# A nanobody against Latimeria caspase 1

We start with a 126-residue nanobody that rests all three of its binding loops, the CDRs, against a largely helical piece of caspase 1 from Latimeria. Every structure and outcome here is computed from predictions of the interface, and none is measured.

Target sequence: MLDFLMDQEVLNEGEYEELKEASSSKREKALQFVDTVRKKGPKASEKFVQSILKEDPNLAQELGLDS

Starting nanobody: QVQLVESGGGLVQPGGSLRLSCAASGSSSIVLWSGWYRQAPGKQRELVAHIILGHVIRYADSVKGRFTISRDNAKNTVYLQMNSLKPEDTAVYYCNERTSNTDPSSPYYGKVYNSWGQGTQVTVSS

In silico complex, binder last:
Amino acid sequence: MLDFLMDQEVLNEGEYEELKEASSSKREKALQFVDTVRKKGPKASEKFVQSILKEDPNLAQELGLDS
Amino acid sequence: QVQLVESGGGLVQPGGSLRLSCAASGSSSIVLWSGWYRQAPGKQRELVAHIILGHVIRYADSVKGRFTISRDNAKNTVYLQMNSLKPEDTAVYYCNERTSNTDPSSPYYGKVYNSWGQGTQVTVSS
């Protein structure tokens, strides 16, 4: 997931390295990433939501991001 | 965790307006999803409007152009402004929020909580 969102320009290089170094579960890492994306604003949030609903719907459900 | 309390429901004539509020209290650092569902007698609960990550807003087709969802993060309150109300909008309206905490020192860290309000009745009748 992190590499995909880097490729979609949701993350800058510094943000990517911080999240990659965090030693936590997949859900914990995803929540930290979600918090970063949310703070970047509506365009980043829209790209992320569209991407995760399409590419990882099971994780989207785990994070409570689907209907 | 997070407790949700709805208010603002009531009886209104067709064409009228109401503003629903859902005040959140409790411990979270991130609101992942905020939304409103409704359930009319004998029908299944249906999604009305939601906000994902505080930015991505969507509406059911039946309410587009008439209802507006918004969230005041300082007050931890989500609103549903309902204009041009119709008898078919009569239902109990429930707010729902999905939250978490991204502080590793929190006992709620890394968990996703799905919280529901008690419901508020909206009745649209002449």
């Amino acid at each position: 997931m992190l590499d995909f969102l880097m490729d979609q320009e949701v993350l800058n290089e510094g943000e990517y390295e911080e999240l990659k170094e965090a030693s936590s579960s997949k859900r914990e890492k995803a929540l930290q990433f979600v918090d970063t994306v949310r703070k970047k604003g509506p365009k980043a949030s829209e790209k992320f939501v569209q991407s995760i609903l399409k590419e990882d719907p099971n994780l989207a459900q785990e994070l409570g991001l689907d209907s | 965790q997070v407790q949700l309390v709805e208010s603002g429901g009531g009886l209104v004539q067709p064409g009228g307006s109401l503003r629903l509020s859902c005040a959140a209290s409790g411990s979270s650092s991130i609101v992942l999803w905020s939304g409103w569902y409704r359930q009319a007698p004998g029908k299944q609960r249906e999604l009305v409007a939601h906000i994902i990550l505080g930015h991505v807003i969507r509406y059911a087709d039946s309410v587009k152009g008439r209802f507006t969802i918004s969230r005041d993060n300082a007050k931890n309150t989500v609103y549903l402004q309902m204009n041009s109300l119709k008898p078919e909008d009569t239902a109990v309206y429930y707010c729902n929020e999905r939250t978490s905490n991204t502080d590793p020192s929190s006992p709620y860290y890394g968990k996703v909580y799905n919280s529901w309000g008690q419901g508020t009745q909206v009745t649209v009748s002449s």

Numbering runs sequentially along each chain rather than following an antibody scheme. CDR1 lies across the target's L31, V34, D35 and R38 and reaches the loop carrying G64 and L65. CDR2 covers the target's surface from R38 to V49, along with L65. CDR3 spans the target's R27 to D35 and also meets L63, G64 and D66.

Each variant is built on the best design so far, which we call the reference, and is compared with it.

## CDR3 and CDR1

Do we expect a better binder from R to I at position 98? No, the prediction is a far poorer one. In CDR3, R98 lies against the target's G64 and hydrogen-bonds to the backbone of G64 and D66. Isoleucine has no side-chain donors, and the variant cannot be placed on the target with confidence. Arginine's long polar reach probably secures this loop.

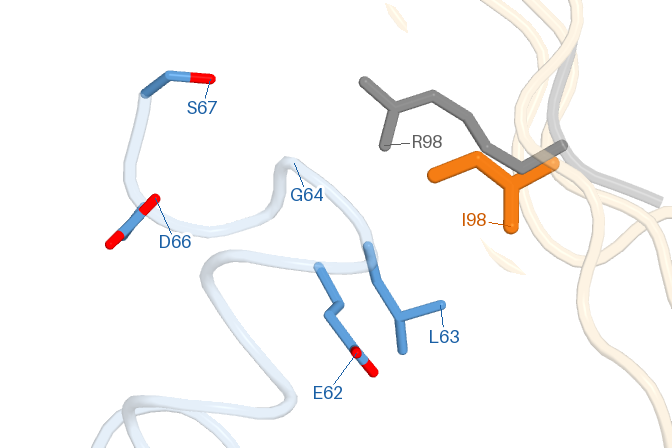
R to I at position 98 beside the target's G64 and D66, with the old side chain in gray, the new one in orange and target residues in blue. Only one of the repeated predictions is pictured each time, with dashes for its possible hydrogen bonds; only those that persist from model to model count as bonds in the text.

Is the variant with I to L at position 30 predicted to bind better? Yes, and it becomes the reference. In CDR1, I30 touches the target's V34, D35 and R38, whereas leucine keeps only D35. Meanwhile, the binder's L53 gains contact with R38. Moving the side chain's branch away from the backbone may let the neighbouring loops settle more comfortably.

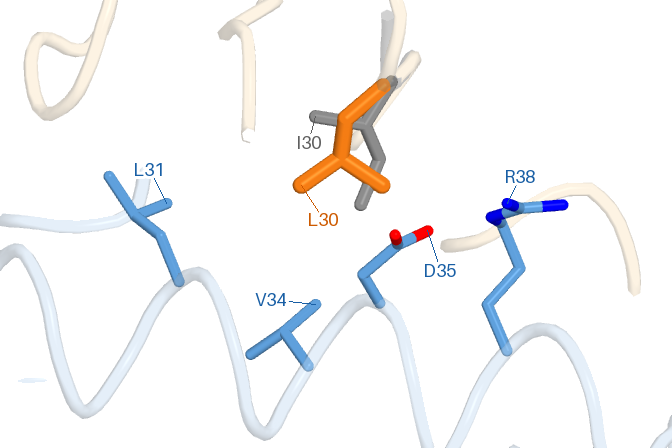
I to L at position 30, with the target's L31, V34, D35 and R38.

Does V to Y at position 112 leave affinity intact? No, predicted affinity drops sharply. V112, in CDR3, sits against the target's L31 and L63. Tyrosine keeps only L63, and the binder's G110 loses its backbone hydrogen bond to the target's R27. The ring seems to fit poorly enough to displace the loop.

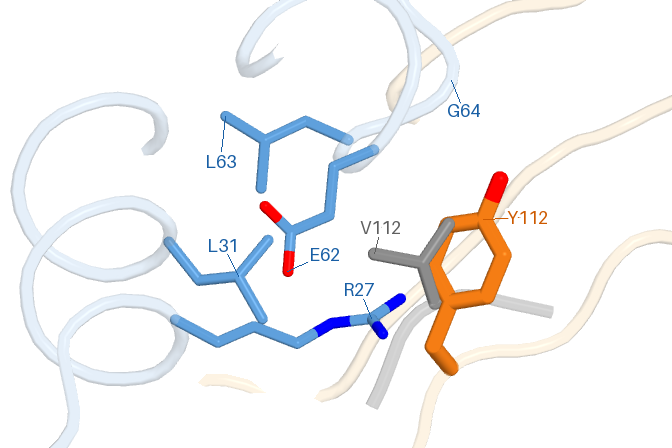
V to Y at position 112, near the target's R27, L31 and L63.

Which should bind more strongly, the reference or a variant with R to S at position 98? The reference, by a wide predicted margin. Serine can form hydrogen bonds, but it is probably too short to replace arginine at the backbone of the target's G64 and D66. No reliable binding arrangement emerges, so polarity alone appears insufficient.

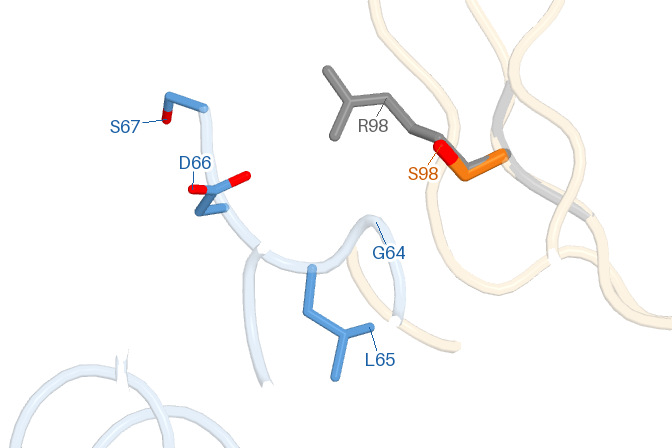
R to S at position 98, with the variant laid onto the earlier design's pose beside the target's G64 and D66.

## CDR2 and the patch around the target's L63

Would R to I at position 58 give us a better binder? No, it is modelled as poorer. In the reference, this CDR2 arginine forms a salt bridge with the target's E46, while isoleucine makes no consistent contact. Losing the charge pair is a plausible cause, although the bridge does not appear in every design that has R58.

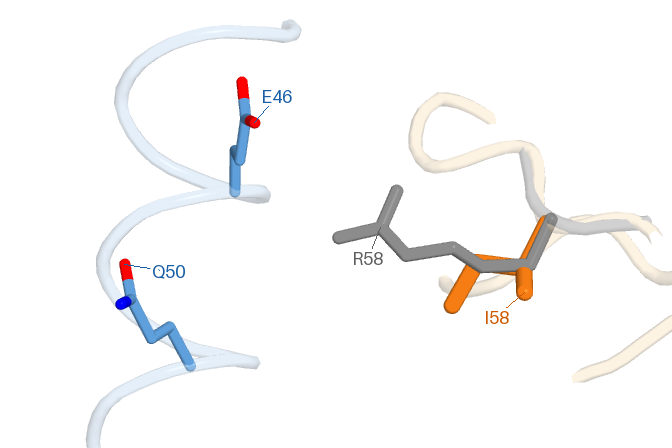
R to I at position 58, with the target's E46 and Q50.

Does the prediction favor V to T at position 112? No, it comes out far worse. Threonine has nearly valine's shape, with a hydroxyl replacing one methyl group. It loses the target's L31 and only grazes R27 and L63, while the binder's L53 loses R38. Taken with tyrosine, this suggests that the site needs a side chain both compact and nonpolar.

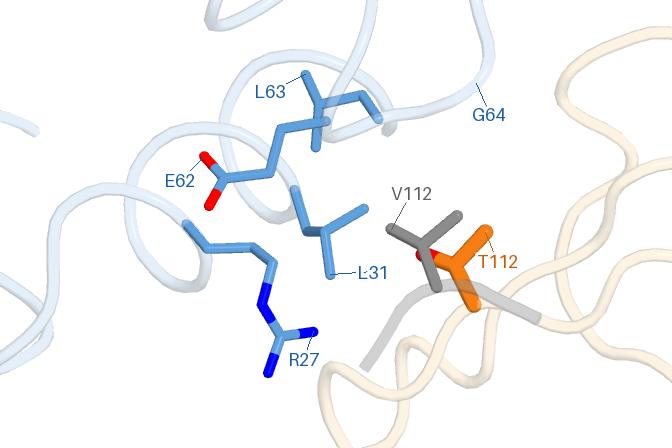
V to T at position 112, near the target's R27, L31 and L63.

Does affinity survive H to I at position 55? No, it is expected to fall steeply. H55, in CDR2, hydrogen-bonds to the backbone of the target's R38 and nestles against G41, P42 and S45. Isoleucine offers neither a flat ring nor a polar group, and the model finds no convincing way to dock the variant.

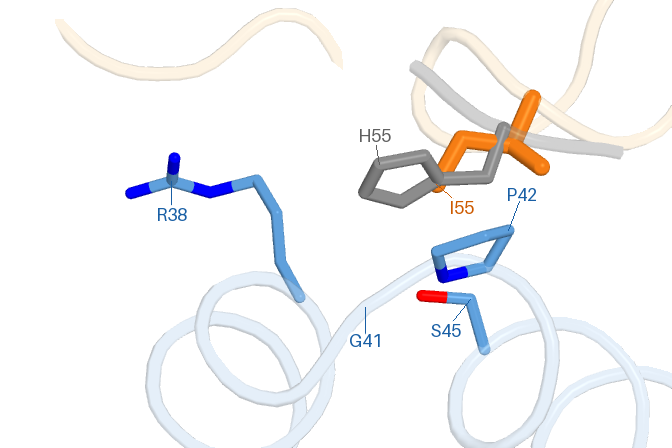
H to I at position 55, with the target's R38, G41, P42 and S45.

How does H to M at position 55 rank against the reference? The reference is predicted to bind far more strongly. Flexible methionine still meets the target's G41, P42 and S45, but the hydrogen bond to R38 is gone. The binder's L53 also loses R38, and its V56 loses S45. Both replacements suggest that histidine's hydrogen bond helps hold CDR2 in place.

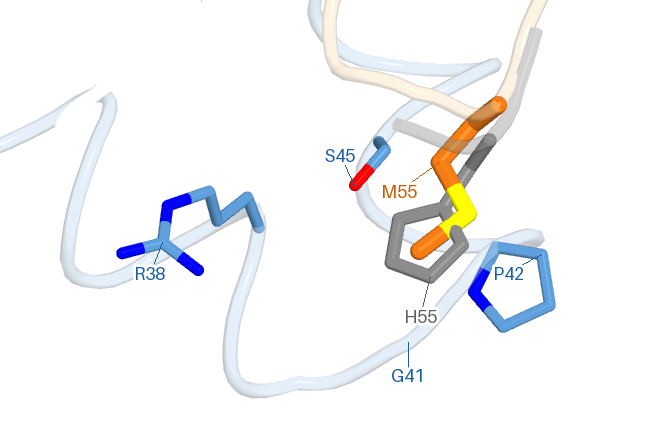
H to M at position 55, with the target's R38, G41, P42 and S45.

Is H to N at position 50 likely to make a better binder? Yes, the computed result is better, and this variant becomes the reference, carrying both L30 and N50. Histidine and asparagine at this CDR2 position each barely brush the target's S67, so the contacts do not explain the gain. The smaller side chain might help within the nanobody itself.

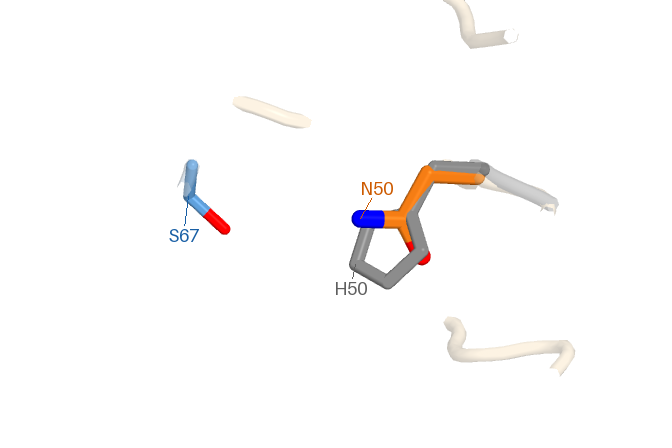
H to N at position 50, near the target's S67.

## Along the target's helices

Is L to G at position 30 predicted to improve binding? No, it is predicted to be far worse. L30 rests on the target's D35, and with glycine the complex has no dependable pose. Glycine removes the side chain and frees the backbone, so both packing and the shape of CDR1 may suffer.

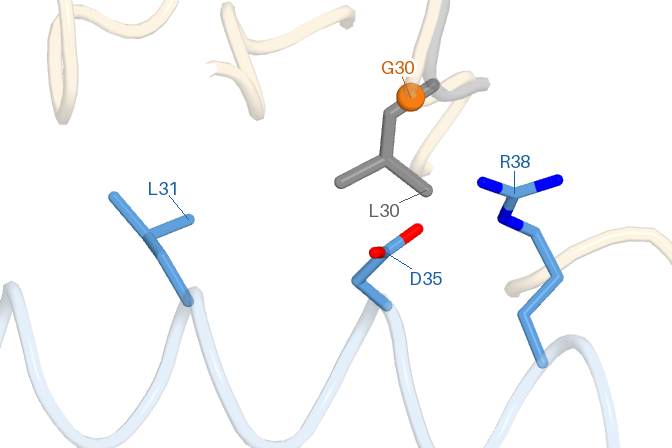
L to G at position 30, with the target's L31, D35 and R38.

Can we mutate L to A at position 53 and keep the affinity? No, modelled affinity falls heavily. This CDR2 leucine lies among the target's V34, R38, S45, F48, V49 and L65, a largely hydrophobic pocket. The alanine variant cannot be confidently positioned, probably because a lone methyl group leaves much of that pocket empty.

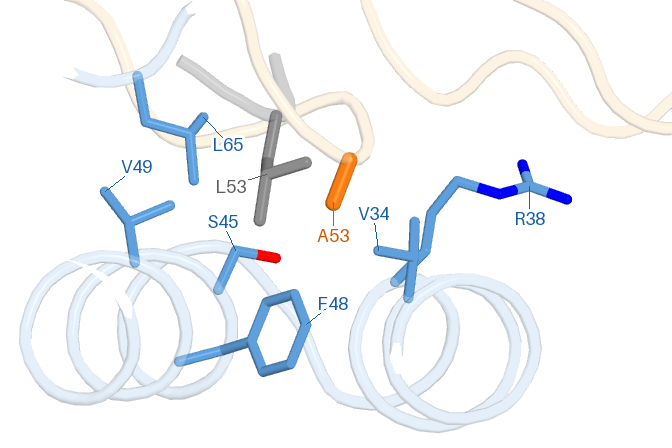
L to A at position 53, among the target's V34, R38, S45, F48, V49 and L65.

Which binds more strongly, a variant with Y to R at position 109 or the reference? Neither; they look equivalent in the prediction, so the reference stays. Y109, in CDR3, leans on the target's E28. Arginine keeps that contact and adds a salt bridge, while the binder's T102 gains a hydrogen bond to the target's D35. Why no benefit? Charged groups must give up water to pair, which may cancel the gain.

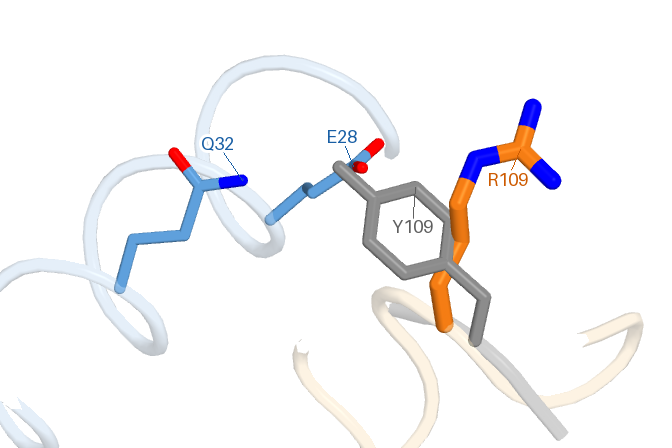
Y to R at position 109, with the target's E28 and Q32.

Should S to L at position 100 yield a better binder? No, we get a far poorer one by prediction. S100, in CDR3, sits against the target's L31. Pairing leucine with leucine sounds attractive, yet the variant finds no trustworthy placement. There may be too little room, or serine's hydroxyl may help shape the loop.

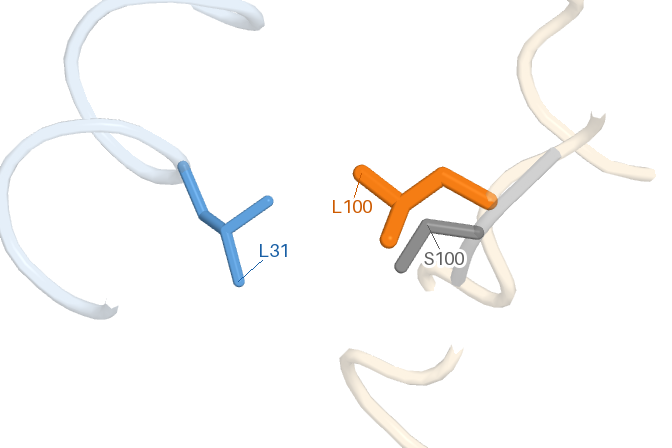
S to L at position 100, beside the target's L31.

## The target's L65 loop and the neighbouring hydrophobic surface

Is W to I at position 33 predicted to be the better choice? No, it is computed to be far worse. In the reference, this CDR1 tryptophan covers the target's L65 and hydrogen-bonds to the backbone of D66. With isoleucine, the binding arrangement is uncertain. Hydrophobicity alone seems unable to replace a broad ring bearing a hydrogen-bond donor.

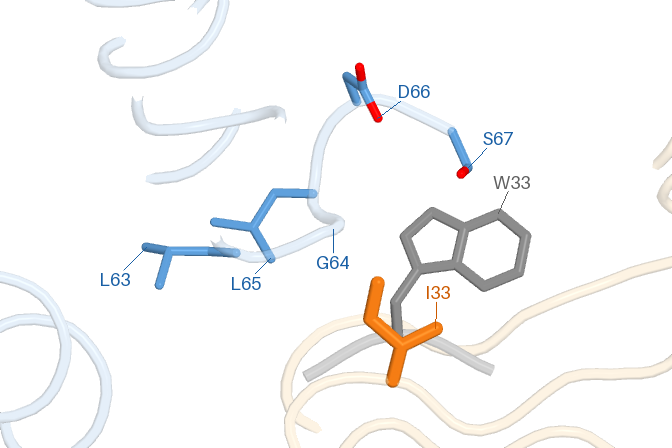
W to I at position 33, beside the target's G64, L65 and D66.

Does L to W at position 30 preserve affinity? No, predicted affinity drops. Tryptophan touches the target's L31, V34, D35 and R38, where leucine touches only D35. As with the original isoleucine, wider contact accompanies a poorer result. Given glycine's outcome too, the position seems to want moderate bulk of a particular shape.

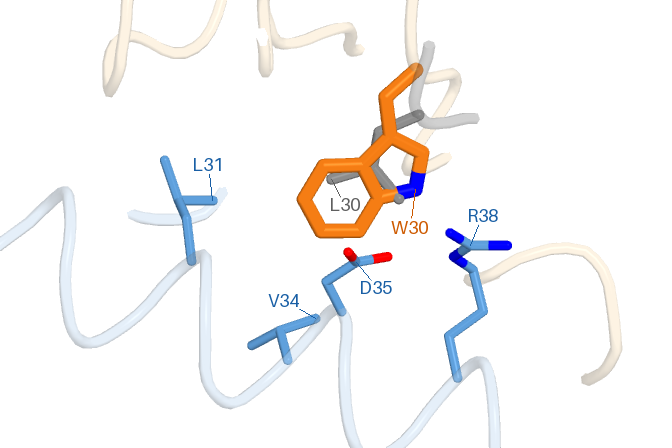
L to W at position 30, with the target's L31, V34, D35 and R38.

Where does L to I at position 53 stand against the reference? The two are predicted to bind about equally, and we keep leucine. Isoleucine holds on to the target's V34, S45 and V49 but gives up R38, F48 and L65, and the binder's W33 loses its hydrogen bond to D66. Set beside alanine, this suggests that sufficient hydrophobic volume matters more here than exact branching.

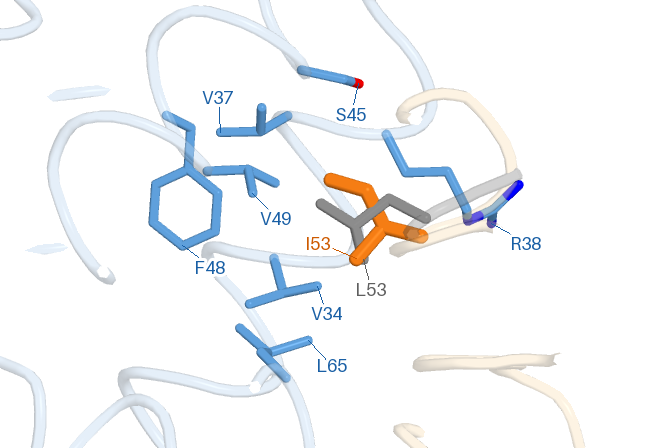
L to I at position 53, among the target's V34, R38, S45, F48, V49 and L65.

Would R to I at position 98 make a better binder now that L30 and N50 are present? No, it is again predicted to be far poorer. Isoleucine cannot supply arginine's hydrogen bonds to the backbone of the target's G64 and D66, and no secure pose is found. The accepted mutations do not appear to relieve the dependence on R98.

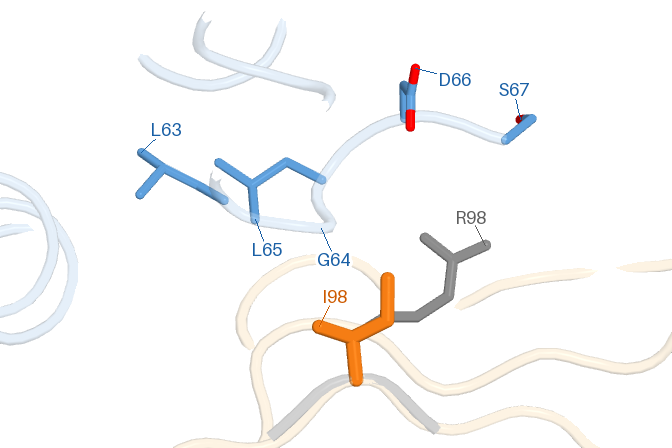
R to I at position 98, with the variant laid onto the earlier design's pose beside the target's G64 and D66.

Is S to Y at position 100 expected to bind better? No, the prediction is far worse. Tyrosine retains a hydroxyl but carries it on a large ring, and where serine fits against the target's L31, this variant gives no credible complex. Since leucine fares similarly, crowding is the simplest inference.

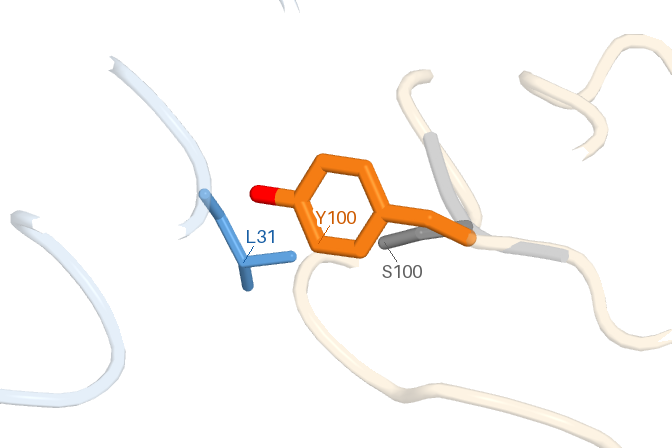
S to Y at position 100, beside the target's L31.

## What this target wants from a binder

The best design overall carries I to L at position 30 and H to N at position 50. It is predicted to bind better than the starting nanobody, and its interface is modelled with confidence.

Final nanobody: QVQLVESGGGLVQPGGSLRLSCAASGSSSLVLWSGWYRQAPGKQRELVANIILGHVIRYADSVKGRFTISRDNAKNTVYLQMNSLKPEDTAVYYCNERTSNTDPSSPYYGKVYNSWGQGTQVTVSS

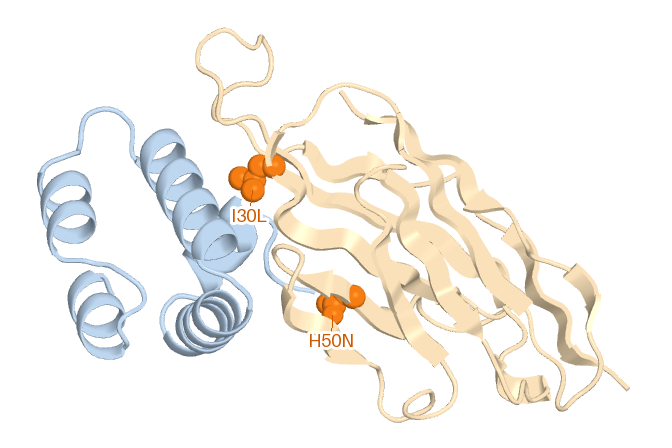
The whole final complex, with the target in pale blue, the binder in pale orange and the side chains that differ from the start as orange spheres.

The predictions favor side chains that hydrogen-bond to the target's backbone: the binder's R98 to G64 and D66, H55 to R38, and W33 to D66. Alongside these, they favor leucine or isoleucine at position 53 to fill the pocket around the target's V34 and V49, and compact, nonpolar valine at 112 against its L31 and L63.

Elsewhere on the binder, they favor small serine at 100, leucine at 30 and asparagine at 50, the last for reasons the contacts leave open. Arginine is preferred to isoleucine at 58, near the target's E46, while position 109 accepts either tyrosine or arginine.

They argue against trading the backbone-binding residues for purely hydrophobic or much shorter ones, stripping the side chain down at 30 or 53, adding bulk at 30, 100 or 112, and putting a hydroxyl at 112. On this target, extra contacts or a new salt bridge are not enough to ensure better predicted binding.